# Mutations in a minibinder against a Zymomonas copper ion binding protein

The target is a copper ion binding protein from Zymomonas, or possibly one domain of it: MTRLIIQVDGMHCEHCVKAIENGLGQLDGITEVKVSLKNKAVTVDYSAEKITEEAIRKEIEDLGYEVQG

The starting design is a minibinder of 80 residues: SRNETFEELFARFDRLKARAGDSALSRRLVRRIENVRIRVDANQAAGVPFAEIEANFKGLLIRLLRDLRRQIRRDLYAPR

Predicted structure:
Amino acid sequence: MTRLIIQVDGMHCEHCVKAIENGLGQLDGITEVKVSLKNKAVTVDYSAEKITEEAIRKEIEDLGYEVQG
Amino acid sequence: SRNETFEELFARFDRLKARAGDSALSRRLVRRIENVRIRVDANQAAGVPFAEIEANFKGLLIRLLRDLRRQIRRDLYAPR
């Protein structure tokens, strides 16, 4: 299992948390998603055999956010 | 443009969406812009200051609209 921490702009409310948790949670290979509004960060635990960091970043972008870095 | 309101930008999106083809790139751009609209609406409903909503979303929205217009042209004039 691999952990990724992604800085994300535009997260300001609980709706944003649920949108990201639900959107990433639908991807095969994601085991856990935690969103920190305080830190503007999404922490993702995932199986590198099933999904790449690039795919995770792309999904966050597709949900309407801008990923830093 | 940066002088346009979100209402004006999303109206432009609706016109462009009516012309968008079924290419994977066009569908992804449409989906991203639809989700930006949802994020802007949710932030407004949560009482986020308007200047902060603009700082987080307006630039992204303008870039995505430009990219969608370009992709619509590519889909219509597909090379070869």

The site on the target spans helix residues H15, K58, E61, D62 and L63, strand residues D9, Y65 and E66, and loop residues G10, H12, C13 and G64. It offers acidic side chains, polar rings and accessible backbone, which the binder faces mainly with its second and third helices. All complexes here are computer models, and every binding outcome is predicted from them rather than measured.

Each mutant is built on the running best and compared with it, beginning with the starting design.

Mutant 1. R28->Q changes an arginine in binder helix 2 that forms a salt bridge with target D62 and lies against the similarly charged target K58. The modelled interface deteriorates sharply, and the binder cannot be placed reliably. Glutamine removes any repulsion from K58, but losing the attraction to D62 probably matters more.

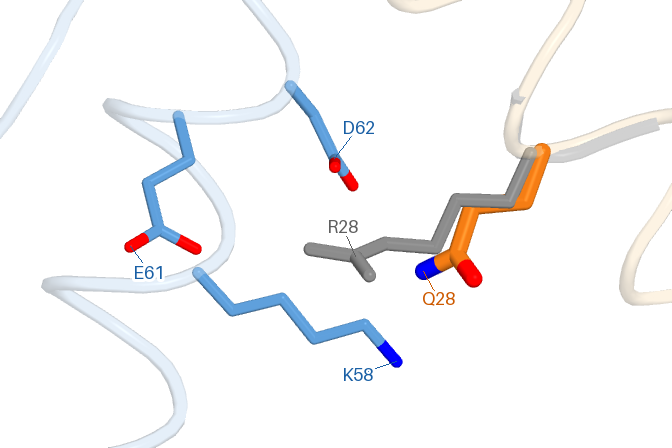
R28->Q is overlaid on the earlier pose near target K58, E61 and D62, with the old side chain gray, the new one orange and target residues blue. Dashes in these pictures mark polar contacts in a single prediction; a bond that most other predictions lack is treated as absent in the text.

Mutant 2. R28->M puts a long, nonpolar side chain in place of the same arginine beside target K58 and D62. It comes out far behind in the prediction, with no dependable binding geometry. Methionine can mimic arginine's hydrocarbon stem, so the result suggests that contact with K58 is not enough without the charged tip.

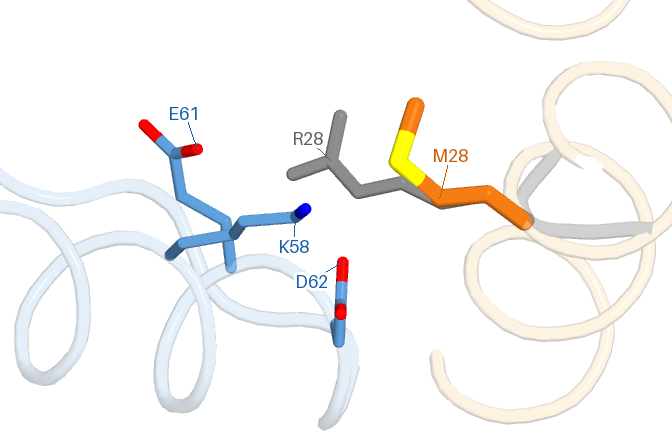
R28->M is laid onto the earlier pose beside target K58, E61 and D62.

Mutant 3. L60->Y enlarges a leucine in binder helix 3 that only grazes target G64, Y65 and E66. The mutation is predicted to be neutral and is not kept. Tyrosine rests against those residues and hydrogen bonds to the backbone of target E61, while binder R32 gains a salt bridge with E61. These added contacts do not explain the lack of improvement.

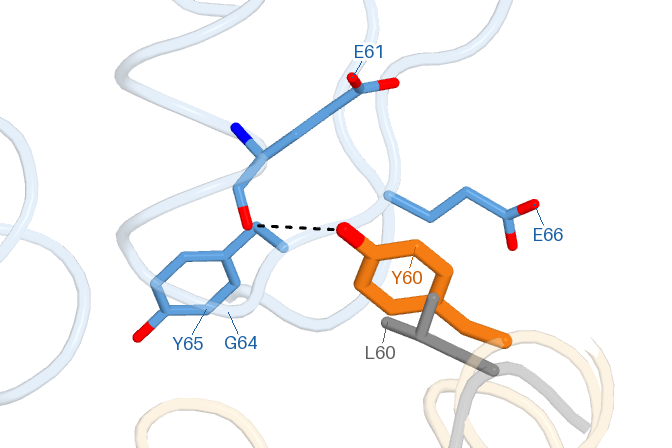
L60->Y is shown with target E61, G64, Y65 and E66.

Mutant 4. R39->F replaces an arginine in binder helix 2 that lies across target G64 and Y65, hydrogen bonding to Y65 and the backbone of target L63. It is predicted to be strongly deleterious, and the binder's placement becomes uncertain. A phenyl ring cannot make those hydrogen bonds and may cover polar groups without satisfying them.

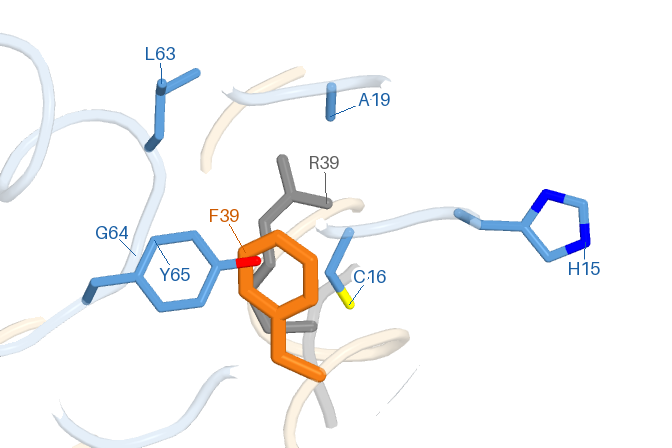
R39->F appears among target H15, L63, G64 and Y65.

Mutant 5. R39->V puts a short, branched side chain where the arginine reaches target L63, G64 and Y65. This mutant falls far behind in the prediction and yields no trustworthy complex. Bulk alone is therefore unlikely to explain the phenylalanine result, since valine is small. Both lack a polar tip.

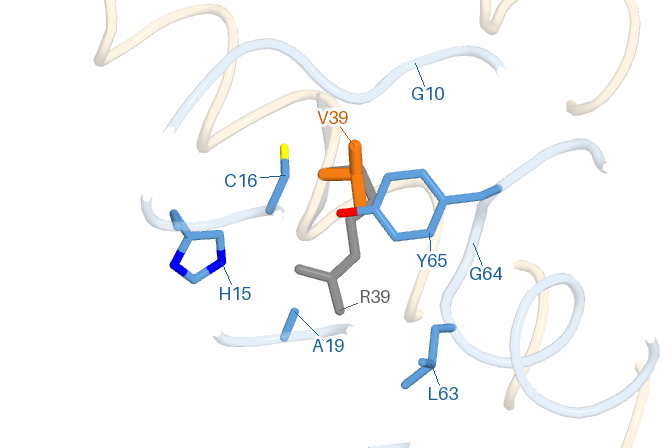
R39->V is superimposed on the earlier pose near target H15, L63, G64 and Y65.

Mutant 6. R39->M retains much of the length and flexibility of the arginine that bonds to target L63 and Y65. The modelled interface deteriorates greatly, leaving the binding mode unresolved. Similar results from such different nonpolar shapes point to a need for side-chain hydrogen bonds here.

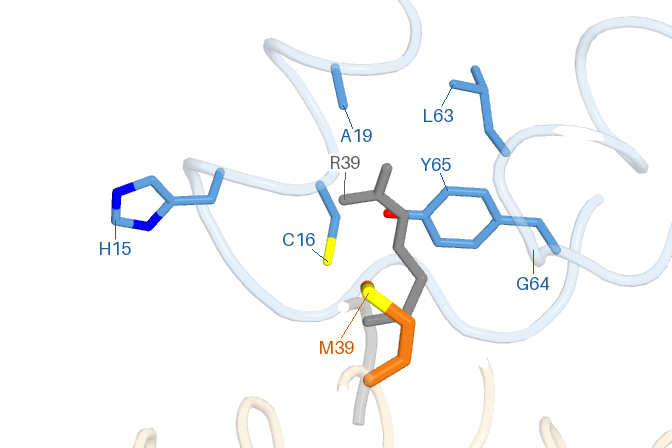
R39->M is drawn with target H15, L63, G64 and Y65.

Mutant 7. E52->N shortens and neutralizes a glutamate in binder helix 3 that touches target H12 and hydrogen bonds to it. The prediction puts this mutant far behind, without a reliable arrangement of the two proteins. Asparagine may be too short to reach the histidine, or the negative charge may help in this version of the binder.

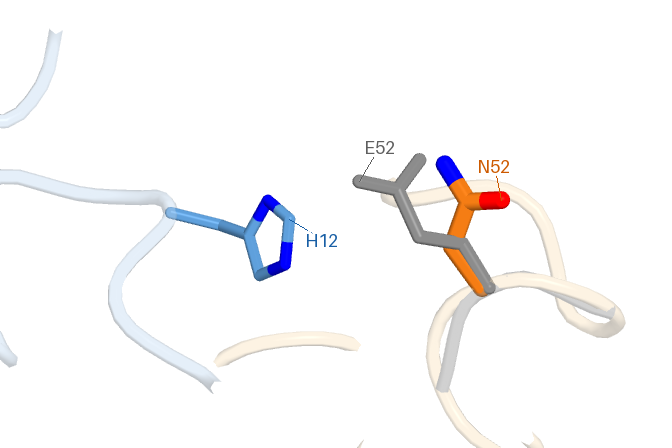
E52->N is laid onto the earlier pose next to target H12.

Mutant 8. N35->E alters an asparagine in binder helix 2 that hydrogen bonds to the backbone of target D62 and sits against target L63. The mutation is predicted to be highly deleterious, and no clear binding mode emerges. Glutamate cannot donate a hydrogen bond to a backbone carbonyl and brings negative charge toward an acidic patch. Either could contribute.

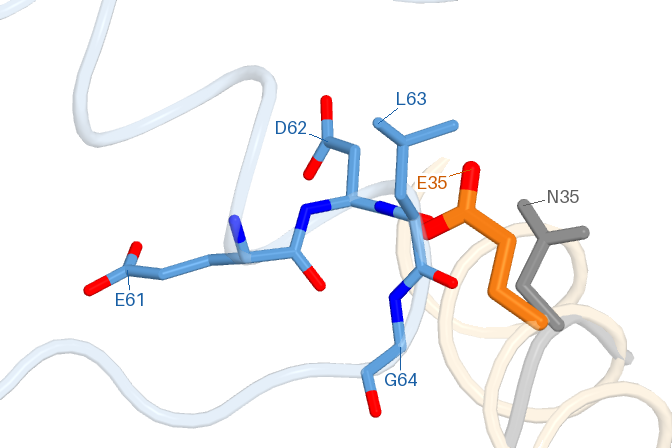
N35->E is overlaid on the earlier pose with target E61, D62, L63 and G64.

Mutant 9. N35->L exchanges that asparagine, beside target D62 and L63, for a hydrophobic residue of similar size. The modelled interface deteriorates severely, and the docking is uncertain. Leucine adds no charge, so the lost backbone hydrogen bond is the simplest explanation covering both mutations at this position.

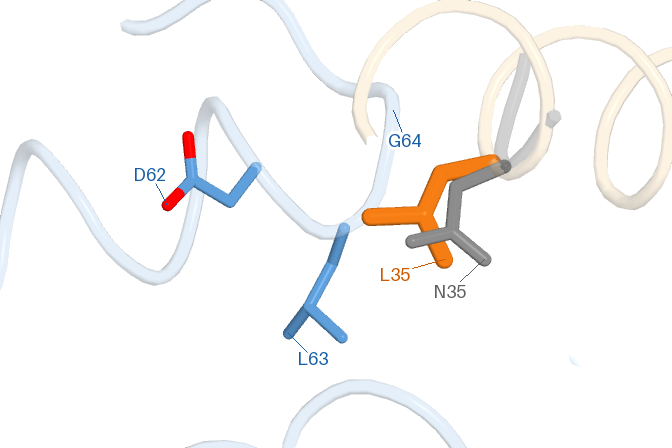
N35->L is placed on the earlier pose beside target D62, L63 and G64.

Mutant 10. R63->L replaces the arginine in binder helix 3 that forms a salt bridge with target E66. It comes out far behind in the prediction, with the binder's position poorly defined. Leucine suits a helix but offers a carboxylate no partner, suggesting that the charge pair helps anchor helix 3.

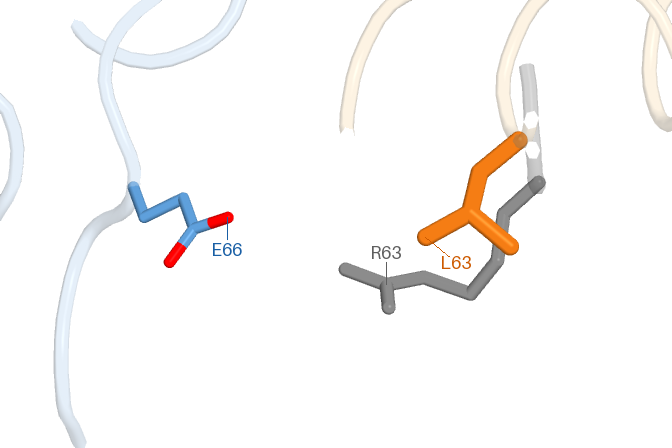
R63->L is shown with target E66.

Mutant 11. R28->E reverses the charge of the binder arginine that contacts target K58 and pairs with target D62. The reversal is predicted to be strongly deleterious and gives no credible geometry. Glutamate could attract K58 but would also face the target's acidic E61 and D62. Together with glutamine and methionine, it implies a preference for positive charge here.

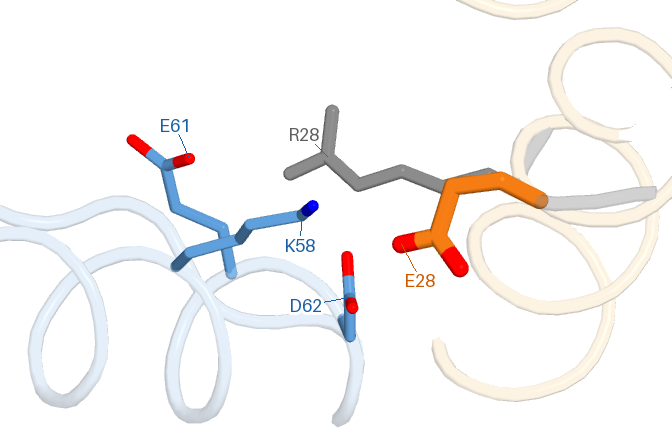
R28->E is superimposed on the earlier pose near target K58, E61 and D62.

Mutant 12. R32->K preserves the charge of an arginine in binder helix 2 that leans against target D62. The modelled interface deteriorates dramatically, with no dependable placement. That modest contact does not explain so large an effect, though arginine's longer reach or flat guanidinium group may matter.

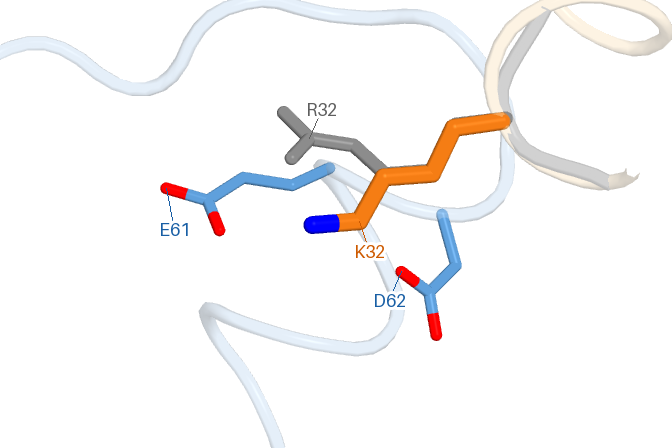
R32->K is overlaid on the earlier pose beside target E61 and D62.

Mutant 13. R31->K makes the same exchange at the neighboring binder arginine, which forms a salt bridge with target D62. It comes out about level in the prediction, so the starting design remains the running best. Lysine makes no lasting contact with the target. This bridge appears dispensable, perhaps because binder R28 also pairs with D62.

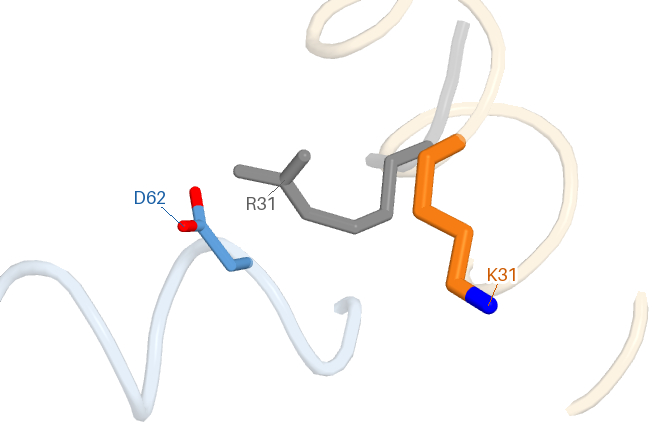
R31->K is drawn with target D62.

Mutant 14. R39->N substitutes a short, neutral amide for the binder arginine that covers target G64 and bonds to target L63 and Y65. The modelled interface improves greatly, and this mutant becomes the running best. Asparagine stays against Y65, keeps the hydrogen bonds to Y65 and the L63 backbone, and adds a bond to the G64 backbone. The position seems to reward compact hydrogen bonding, which phenylalanine, valine and methionine cannot supply, without requiring a charge.

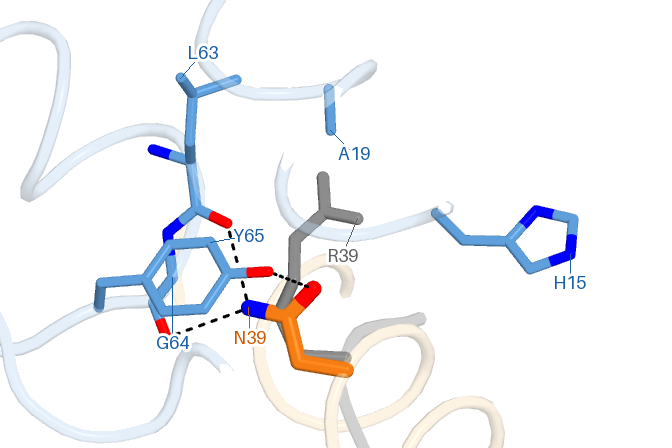
R39->N appears among target H15, L63, G64 and Y65.

Mutant 15. N56->S, made with N39 in place, shortens an asparagine in binder helix 3 that touches target D9 and G10 and hydrogen bonds to target H12. It comes out ahead in the prediction and is carried forward. Serine hydrogen bonds to both D9 and H12. Elsewhere, binder R28 settles against target D62 and binder A46 against target C13, while binder E52 loses contact with H12. The small hydroxyl may fit better between D9 and H12, although the other shifts could contribute.

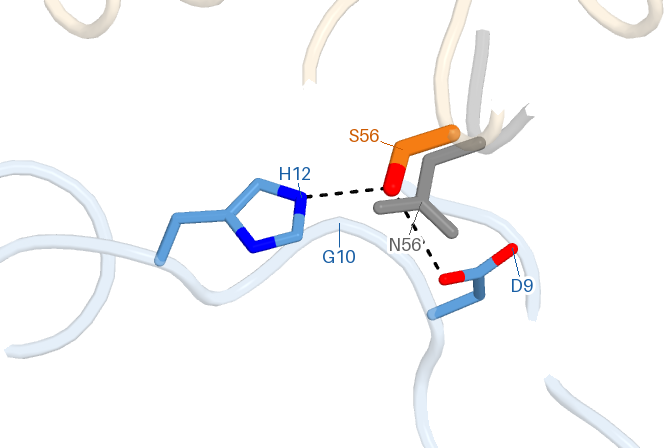
N56->S is shown with target D9, G10 and H12.

Mutant 16. A42->G, made on the design carrying N39 and S56, removes a methyl group in binder helix 2 that rests on target H15. The mutation is predicted to be deleterious and is not kept. Glycine only brushes target C13 and H15, and binder S56 loses its hydrogen bond to target D9. Looser packing and glycine's tendency to destabilize helices are both plausible causes.

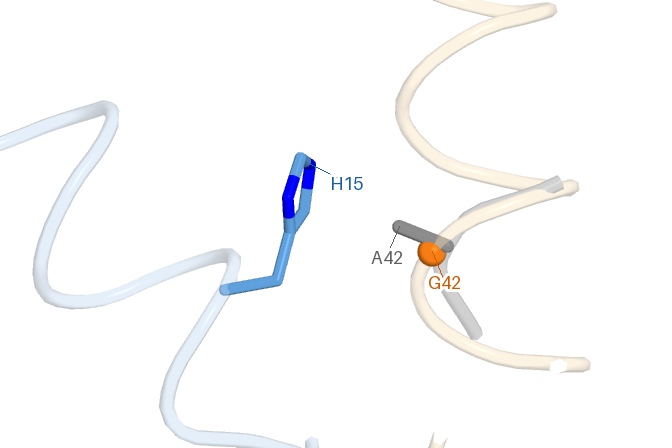
A42->G is drawn beside target H15.

The best design overall carries R39->N/N56->S and comes out far ahead of the start in the prediction, with a confidently modelled interface: SRNETFEELFARFDRLKARAGDSALSRRLVRRIENVRINVDANQAAGVPFAEIEASFKGLLIRLLRDLRRQIRRDLYAPR

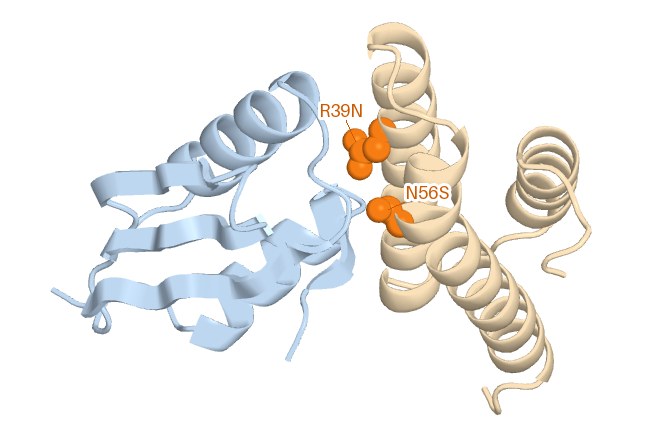
The whole final complex has the target in pale blue and the binder in pale orange, with the changed side chains N39 and S56 as orange spheres.

The predictions favor a binder that meets this target's backbone and polar rings with short hydrogen bonding side chains. Asparagine at binder position 39 brings the largest predicted gain, bonding in the final model to target H15, Y65 and the backbone of L63 and G64. Binder N35 continues that pattern at the backbone of target D62, and serine at binder position 56 links target D9 and H12.

Around these residues, the models favor arginine at binder positions 28 and 32, facing target E61 and D62, and at position 63, facing target E66. They also prefer alanine to glycine at binder position 42, against target H15. Binder E52 is best retained, although it is tested only before its contact with target H12 disappears. In the starting design, position 31 tolerates lysine and position 60 tolerates tyrosine, with no predicted gain.

The binder changes to avoid, according to the predictions, are nonpolar side chains at 35 or 39, negative charge at 28 or 35, loss of positive charge at 28 or 63, lysine at 32, asparagine at 52 and glycine at 42.